Researcher: The binder covers a mostly helical surface of the ribonuclease VapC from Alphaproteobacteria, where hydrophobic side chains lie among charged ones.

The target: MTSVVFDASAVLALVRDEPGADKVAPHVGRAAISAVNLQEVVKELLLSGLDEPTTRELLDELRLDVRAHDVAAAYAAAALHAQTRQYGRGLGDRSCLALAMQLGVPALTADREWKKVRVKNLKLEHIR

The starting minibinder, 63 residues long: MKKERRKILLIIVFALILFIAKTDGSDSREERRKRYKKAKKKVKGMSIEELKEYMKELKAALQ

Predicted starting complex, target first:
Amino acid sequence: MTSVVFDASAVLALVRDEPGADKVAPHVGRAAISAVNLQEVVKELLLSGLDEPTTRELLDELRLDVRAHDVAAAYAAAALHAQTRQYGRGLGDRSCLALAMQLGVPALTADREWKKVRVKNLKLEHIR
Amino acid sequence: MKKERRKILLIIVFALILFIAKTDGSDSREERRKRYKKAKKKVKGMSIEELKEYMKELKAALQ
Repeated sequence: MTSVVFDASAVLALVRDEPGADKVAPHVGRAAISAVNLQEVVKELLLSGLDEPTTRELLDELRLDVRAHDVAAAYAAAALHAQTRQYGRGLGDRSCLALAMQLGVPALTADREWKKVRVKNLKLEHIR
Repeated sequence: MKKERRKILLIIVFALILFIAKTDGSDSREERRKRYKKAKKKVKGMSIEELKEYMKELKAALQ
């Protein structure tokens, strides 16, 4: 069963062994991620020097429940714009939050700027 | 040297993730966290070849 939604920073903290990795690891096999956030993770890993086959193998082992950014997701993320635009967040951040609200589980993040975010029915867990 | 160290760290992370993935859904977050920390300590002493073999063993055990 899915217990959290990962944003990109949470996944990167785990796979790079950054502070907070030990708070992400327990959710492996129990987490969903928006495909938009997955794109950001893949981009960062490729930029750091991993090849695509290694990146794919690593991320496949996390057994993420990858959720497409379909029409419903687009509308849900867009609906958060007014409440979140002041934080300078991109489309990926809103996709993550919308997915967490849809699934009724917390969004797990390493991004300290999310400590200020207040959205009805949204729960955030900070790994550092 | 940096690319090689990064590859070693990723292999270590693979092993740690696979070790955690062996748990069923009944394990608490704290037990999983402890298991992750223990696995991390175990794999830090392994060579690249030892890590690759360990990953194969973990994958086989998950079947």

How does it sit?

Modeller: Its first helix lies along target Val15, Leu58 and Glu61, a loop passes target Arg30, and its second helix covers target Asp22 and Pro26. All structures and binding changes here come from computation, not measurement. Mutated residues are always the binder's, and the partners they touch are the target's.

Researcher: The first round changes lysine 37 to histidine and methionine 55 to asparagine. Lys37 forms a salt bridge with Asp22, and Met55 has no lasting partner.

Modeller: The predicted effect is neutral, so the starting design stays. His37 hydrogen-bonds to Asp22, perhaps making up for the bridge, and the binder shifts.

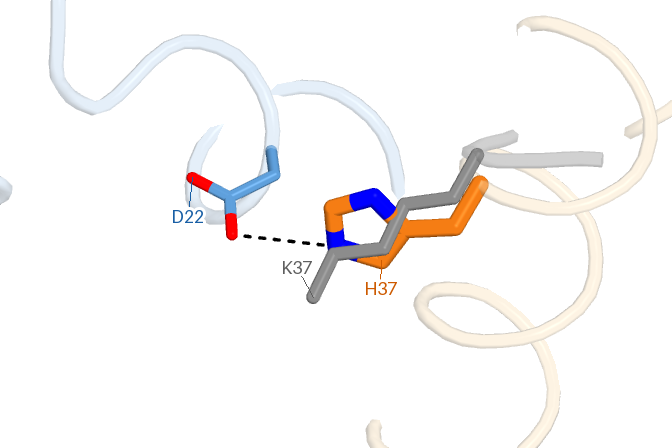
Lysine 37 to histidine beside target Asp22, with the old side chain gray, the new one orange and the target blue. Only one of the repeated predictions is pictured each time, with dashes for its possible hydrogen bonds; only those that persist from model to model count as bonds in the text.

Researcher: What about arginine 32 to leucine, with methionine 55 to isoleucine? Arg32 hydrogen-bonds to the backbone of Pro26 and Val28.

Modeller: A large predicted loss, with no reliable placement of the binder. Leucine's side chain cannot make those bonds, a plausible cause, though position 55 changes too.

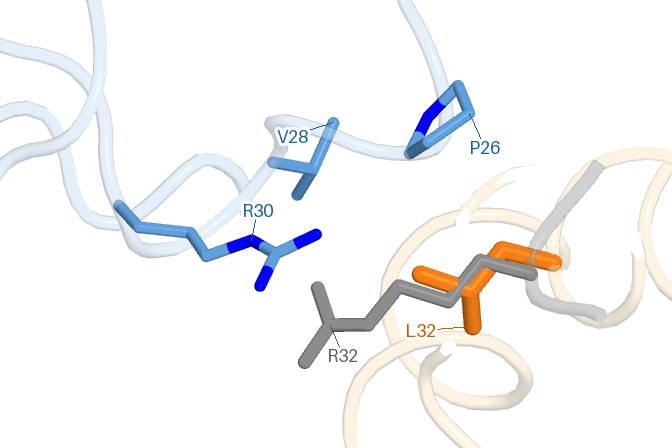
Arginine 32 to leucine near target Pro26, Val28 and Arg30.

Researcher: Next are phenylalanine 14 to aspartate, aspartate 27 to alanine and arginine 29 to lysine. Phe14 rests against Glu57, Leu58 and Glu61, Asp27's backbone bonds to Arg30, and Arg29 contacts Pro26, His27 and Glu125.

Modeller: The predicted effect is strongly negative, and the binder's position is uncertain. Aspartate facing glutamates would probably be repelled, but no mutation is isolated.

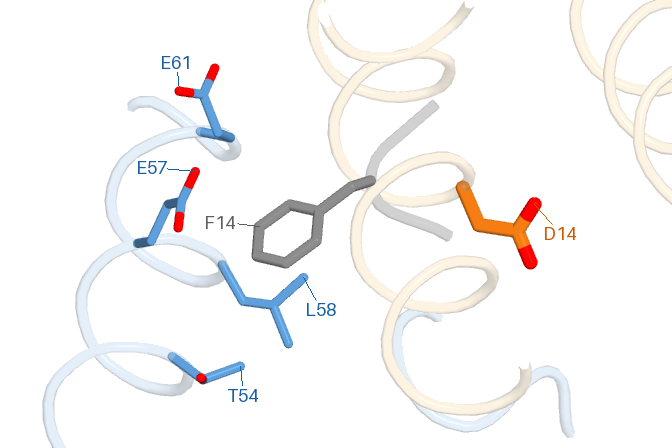
Phenylalanine 14 to aspartate, overlaid on the earlier pose near target Glu57, Leu58 and Glu61.

Researcher: And arginine 6 to lysine, leucine 10 to alanine and alanine 21 to leucine? Arg6 hydrogen-bonds to Ser48, Leu10 meets Leu50, and Ala21 grazes Arg63.

Modeller: Predicted binding hardly changes, so none is kept. Lys6 loses the hydrogen bond and Ala10 only skims the surface, while Leu21 reaches Val28 and Arg63, possibly compensating.

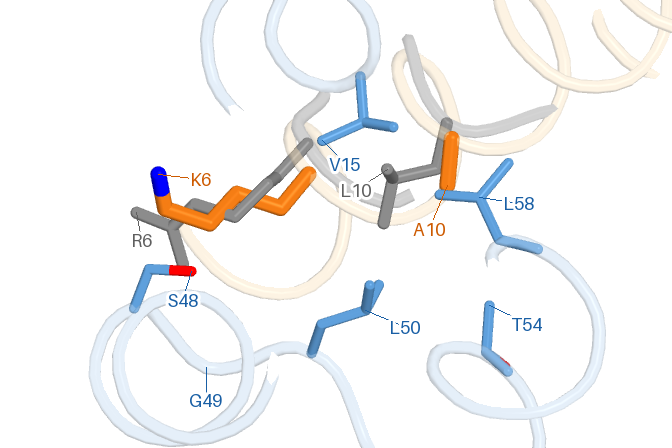
Arginine 6 to lysine and leucine 10 to alanine near target Ser48 and Leu50.

Researcher: Now phenylalanine 19 to tyrosine and glycine 25 to aspartate. Phe19 has no steady partner, and Gly25's backbone bonds to Arg30.

Modeller: This is a predicted gain, and both enter the best design so far. Tyr19 stays free and Asp25 keeps the backbone bond. Negative charge near Arg30 might help, but the contacts show no cause.

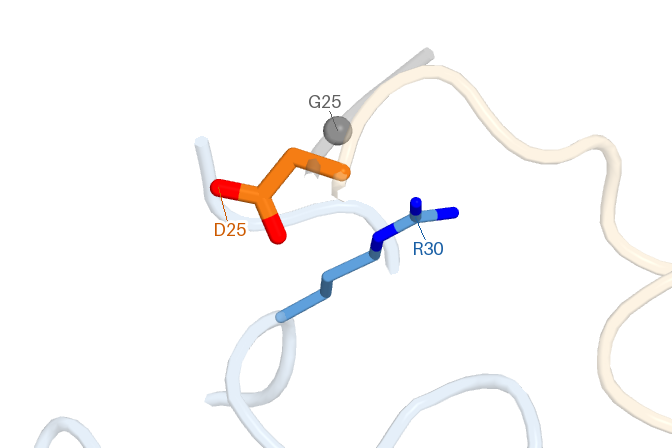
Glycine 25 to aspartate beside target Arg30.

Researcher: What of phenylalanine 14 to arginine with isoleucine 20 to alanine? Phe14 lies against Glu57 and Leu58, Ile20 against Val28.

Modeller: The predicted effect is negative, and both are dropped. Neither new residue holds a contact, and the binder shifts, pulling its Ile17 and Leu18 off target Glu61. That loosened packing may explain it.

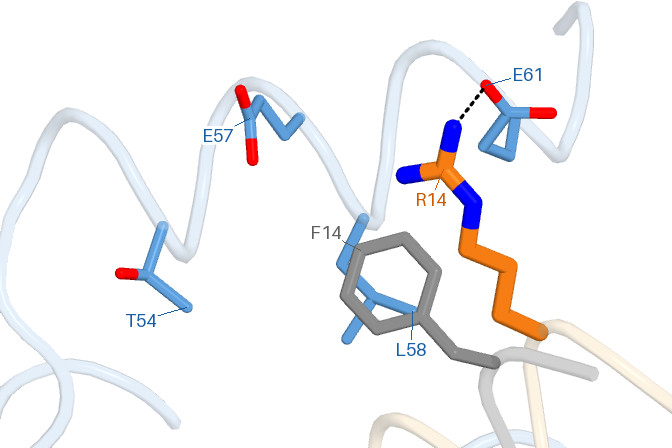
Phenylalanine 14 to arginine near target Glu57, Leu58 and Glu61.

Researcher: Then phenylalanine 14 to arginine comes with arginine 29 to glutamate. Phe14 is as before, and Arg29 touches Pro26 and bridges to Glu125.

Modeller: A large predicted gain makes this the best design so far. Arg14 bridges to Glu57 and Glu61 while touching Leu58. Glu29 meets Pro26 and hydrogen-bonds to His27, despite the like charge of Glu125. Arginine appears to suit the acidic patch, but the previous round suggests this depends on the accompanying mutation.

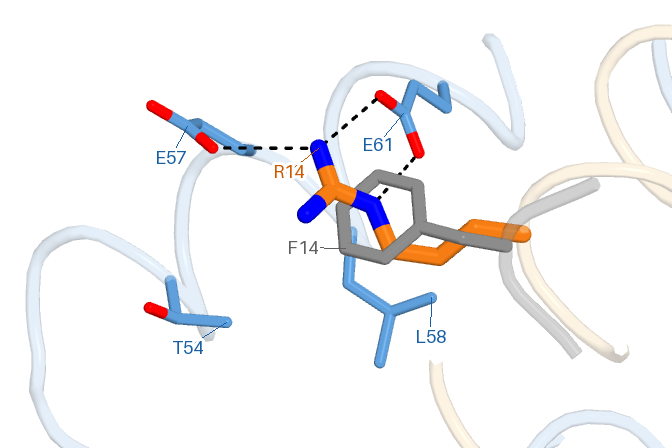
Phenylalanine 14 to arginine near target Glu57, Leu58 and Glu61.

Researcher: How about leucine 10 to lysine and valine 43 to alanine? Leu10 now touches Leu58, and Val43 has no regular contact.

Modeller: They bring a large predicted loss. Lys10 moves to Thr54, and binder Arg14 also leaves Leu58. A charge may fit poorly by this hydrophobic spot, though Ala43 could contribute.

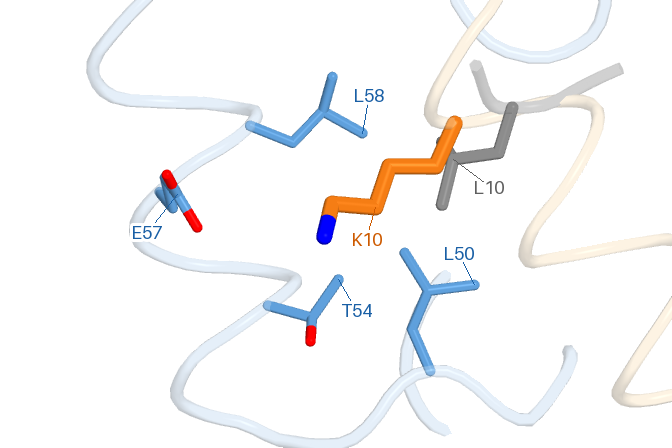
Leucine 10 to lysine near target Leu50, Thr54 and Leu58.

Researcher: Consider lysine 22 to methionine, aspartate 24 to alanine and valine 43 to alanine. Only Asp24 touches the target, brushing Arg30.

Modeller: The predicted effect is sharply negative, with no dependable binding arrangement. The old contacts do not explain it. Ala43 features in successive losses and might disturb the binder's fold.

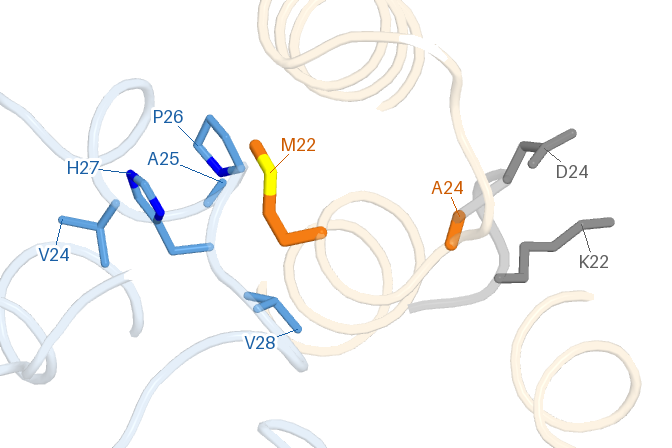
Lysine 22 to methionine and aspartate 24 to alanine, overlaid on the earlier pose near target Ala25, Pro26 and Val28.

Researcher: Next, leucine 10 to methionine, isoleucine 20 to valine and aspartate 27 to glutamate. The originals meet Leu58, Val28 and Arg30, respectively.

Modeller: The predicted loss is large. Met10 switches to Leu50, Val20 only skims Val28, and Glu27 loses the backbone bond to Arg30. Small disturbances may add up even when the chemistry is conserved.

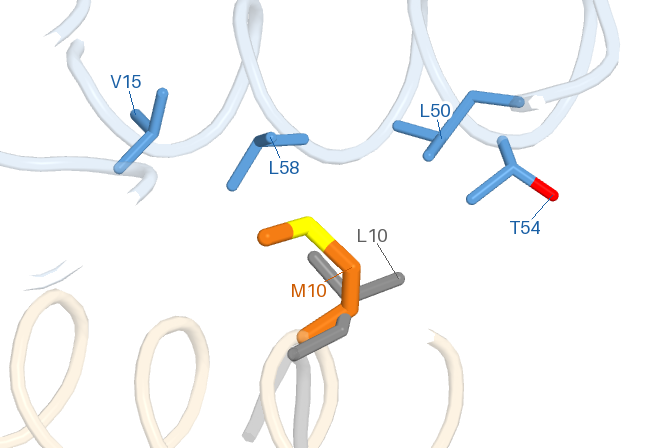
Leucine 10 to methionine near target Leu50 and Leu58.

Researcher: What happens with valine 13 to asparagine and lysine 37 to arginine? Val13 sits against Val15, and Lys37 bridges to Asp22.

Modeller: The predicted effect is strongly negative. Arg37 keeps the bridge, and Asn13 hydrogen-bonds to the backbone of Leu14 and Val15. Those bonds may not repay the lost hydrophobic contact, since polar groups must shed water to form them.

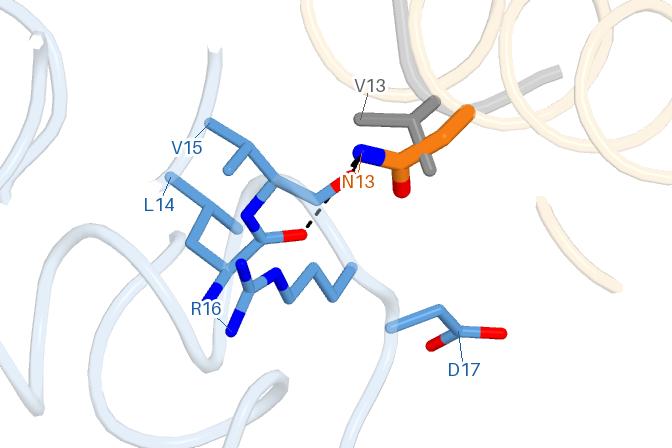
Valine 13 to asparagine near target Leu14 and Val15.

Researcher: And alanine 21 to glutamine with arginine 33 to lysine? Ala21 grazes Val28 and Arg63. Arg33 lies across Asp22, Lys23 and Pro26, bridging to Asp22.

Modeller: Together they give a large predicted loss. Gln21 finds no partner, and Lys33 touches only Asp22, without the bridge. Charge alone may not replace arginine's broad, flat tip.

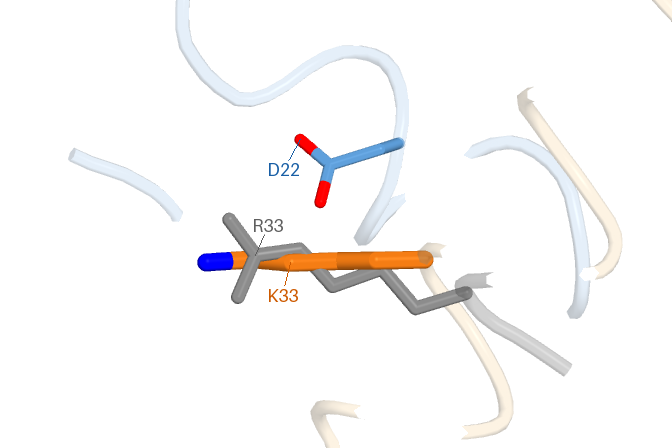
Arginine 33 to lysine beside target Asp22, with the old binder overlaid on the new pose.

Researcher: Now glutamate 29 to aspartate and arginine 33 to alanine. Glu29 holds Pro26 and His27, and Arg33 spans Asp22, Lys23 and Pro26.

Modeller: Here the predicted effect is heavily negative. The shorter Asp29 pairs with Arg30 instead, Ala33 scarcely reaches Pro26, and binder Lys37 loses Asp22. The second helix seems to lose much of its grip.

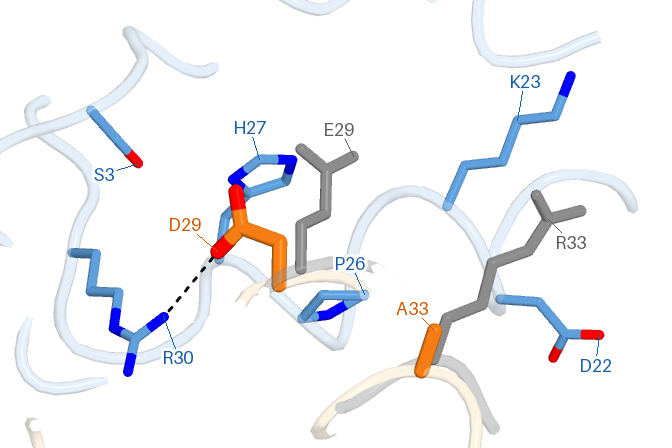
Glutamate 29 to aspartate and arginine 33 to alanine near target Asp22, Pro26, His27 and Arg30.

Researcher: What about arginine 14 to glutamine, alanine 21 to isoleucine and tyrosine 36 to leucine? Arg14 bridges to Glu57 and Glu61, Ala21 brushes Val28 and Arg63, and Tyr36 covers Leu14, Asp22 and Ala25.

Modeller: A large predicted loss follows, and the binder cannot be placed with confidence. Removing either the charge or the aromatic ring could be responsible.

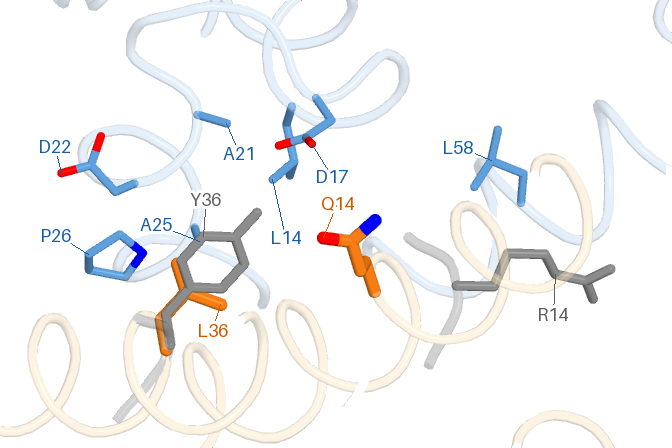
Tyrosine 36 to leucine and arginine 14 to glutamine, overlaid on the earlier pose near target Asp22, Ala25 and Leu58.

Researcher: Suppose arginine 14 to glutamine joins leucine 18 to alanine and arginine 33 to tyrosine. Leu18 leans on Glu61, and the arginines make their salt bridges.

Modeller: The predicted effect is very negative, again without a trustworthy pose. Both helices give up charge pairing at once, a likely cause.

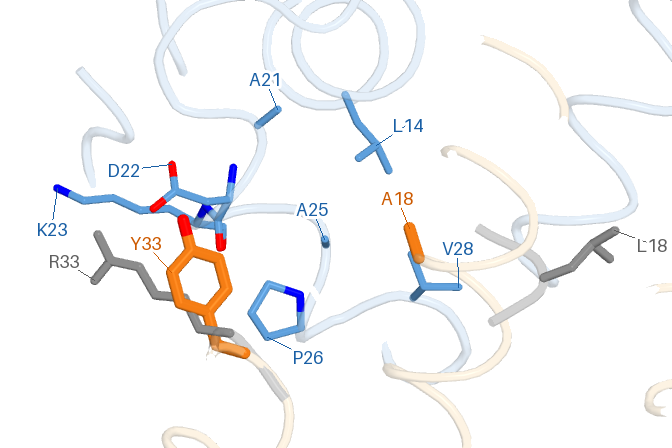
Arginine 33 to tyrosine and leucine 18 to alanine, overlaid on the earlier pose near target Asp22, Lys23 and Pro26.

Researcher: Next come isoleucine 17 to histidine and glutamate 29 to leucine. Ile17 nestles among Leu14, Glu61 and Leu62, while Glu29 hydrogen-bonds to His27.

Modeller: That is a predicted loss. His17 holds no contact, Leu29 touches Pro26 and His27 without the bond, and the binder shifts. A polar ring probably fits poorly between the leucines.

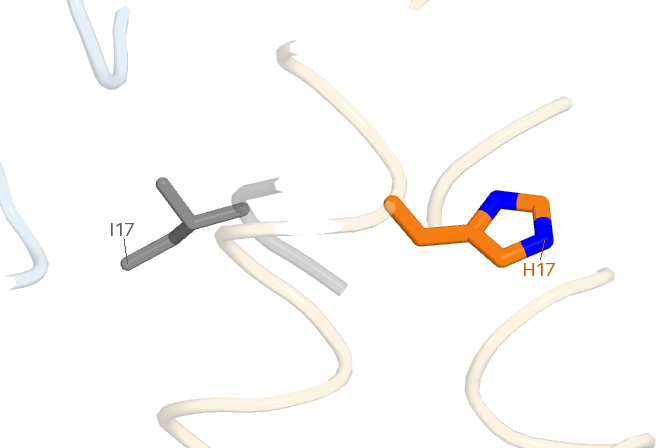
Isoleucine 17 to histidine, with the old binder overlaid on the new pose.

Researcher: How about isoleucine 20 to alanine, aspartate 24 to alanine and serine 26 to threonine? Ile20 touches Val28, Asp24 brushes Arg30, and Ser26 has no steady partner.

Modeller: The predicted effect is positive, and all three join the best design so far. Ala20 still meets Val28, Thr26 stays free, and Ala24's backbone bonds to Arg30. The loop may settle better, though both alanines appear in earlier losses, so context matters.

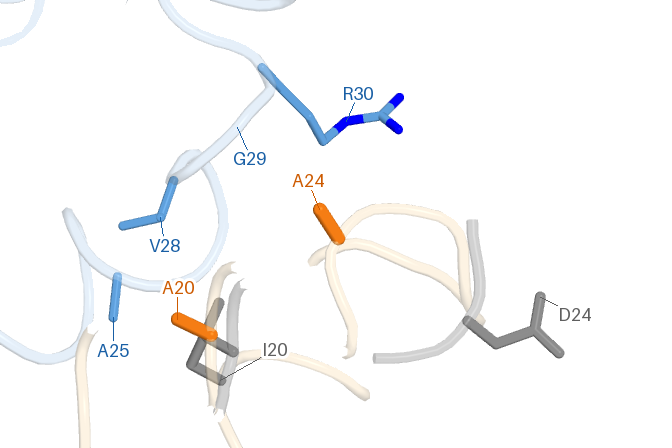
Isoleucine 20 to alanine and aspartate 24 to alanine near target Val28 and Arg30.

Researcher: And isoleucine 11 to glutamate with arginine 35 to isoleucine? Neither original keeps a target contact.

Modeller: The result is a large predicted loss. Neither replacement finds a partner, but the binder shifts and its Lys44 loses a bridge to target Asp17. The cause is unclear and may lie within the binder.

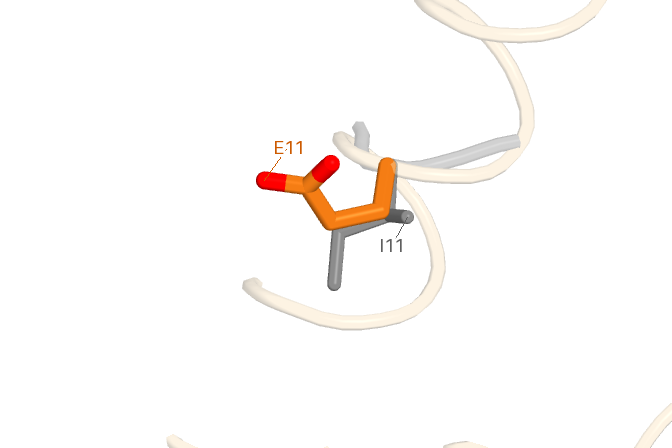
Isoleucine 11 to glutamate, with no target residue near enough to show.

Researcher: Then isoleucine 8 to leucine and arginine 33 to alanine. Ile8 has no lasting partner, and Arg33 still spans Asp22, Lys23 and Pro26.

Modeller: The predicted effect is strongly negative. Leu8 stays free, Ala33 only grazes Asp22 and Pro26, and binder Lys37 again loses its bridge. Every replacement of Arg33 accompanies a large predicted loss, suggesting an anchor, although it never changes alone.

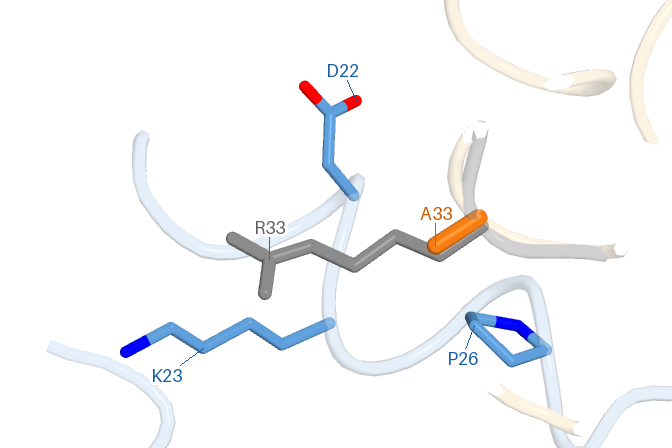
Arginine 33 to alanine near target Asp22, Lys23 and Pro26.

Researcher: Which design is best overall?

Modeller: The one carrying Arg14, Tyr19, Ala20, Ala24, Asp25, Thr26 and Glu29. It shows a large predicted gain over the start, with a confidently modelled interface.

Its sequence: MKKERRKILLIIVRALILYAAKTADTDSEEERRKRYKKAKKKVKGMSIEELKEYMKELKAALQ

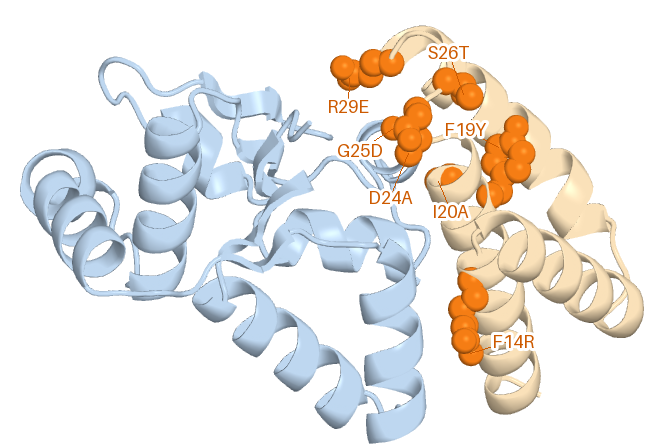
The final complex, with the target pale blue, the binder pale orange and the changed side chains as orange spheres.

Researcher: So what does this target want from a binder?

Modeller: On the first helix, the predictions favor arginine at 14 facing target Glu57 and Glu61, paired with glutamate at 29 on the second, reaching target His27. They favor hydrophobic side chains at 13, 17 and 18, against target Val15, Leu62 and Glu61, and a loop backbone that bonds to target Arg30.

Along the second helix, they favor arginine at 32 for the backbone of target Pro26, arginine at 33 and tyrosine at 36 around target Asp22, and lysines at 37, 40 and 44 for target Asp22 and Asp17.

They argue against an acidic or neutral polar residue at 14, polar residues at 13 or 17, replacing Arg32 or Arg33, and assuming that positions away from the target are free to change. Since the mutations come in groups, each preference remains an inference.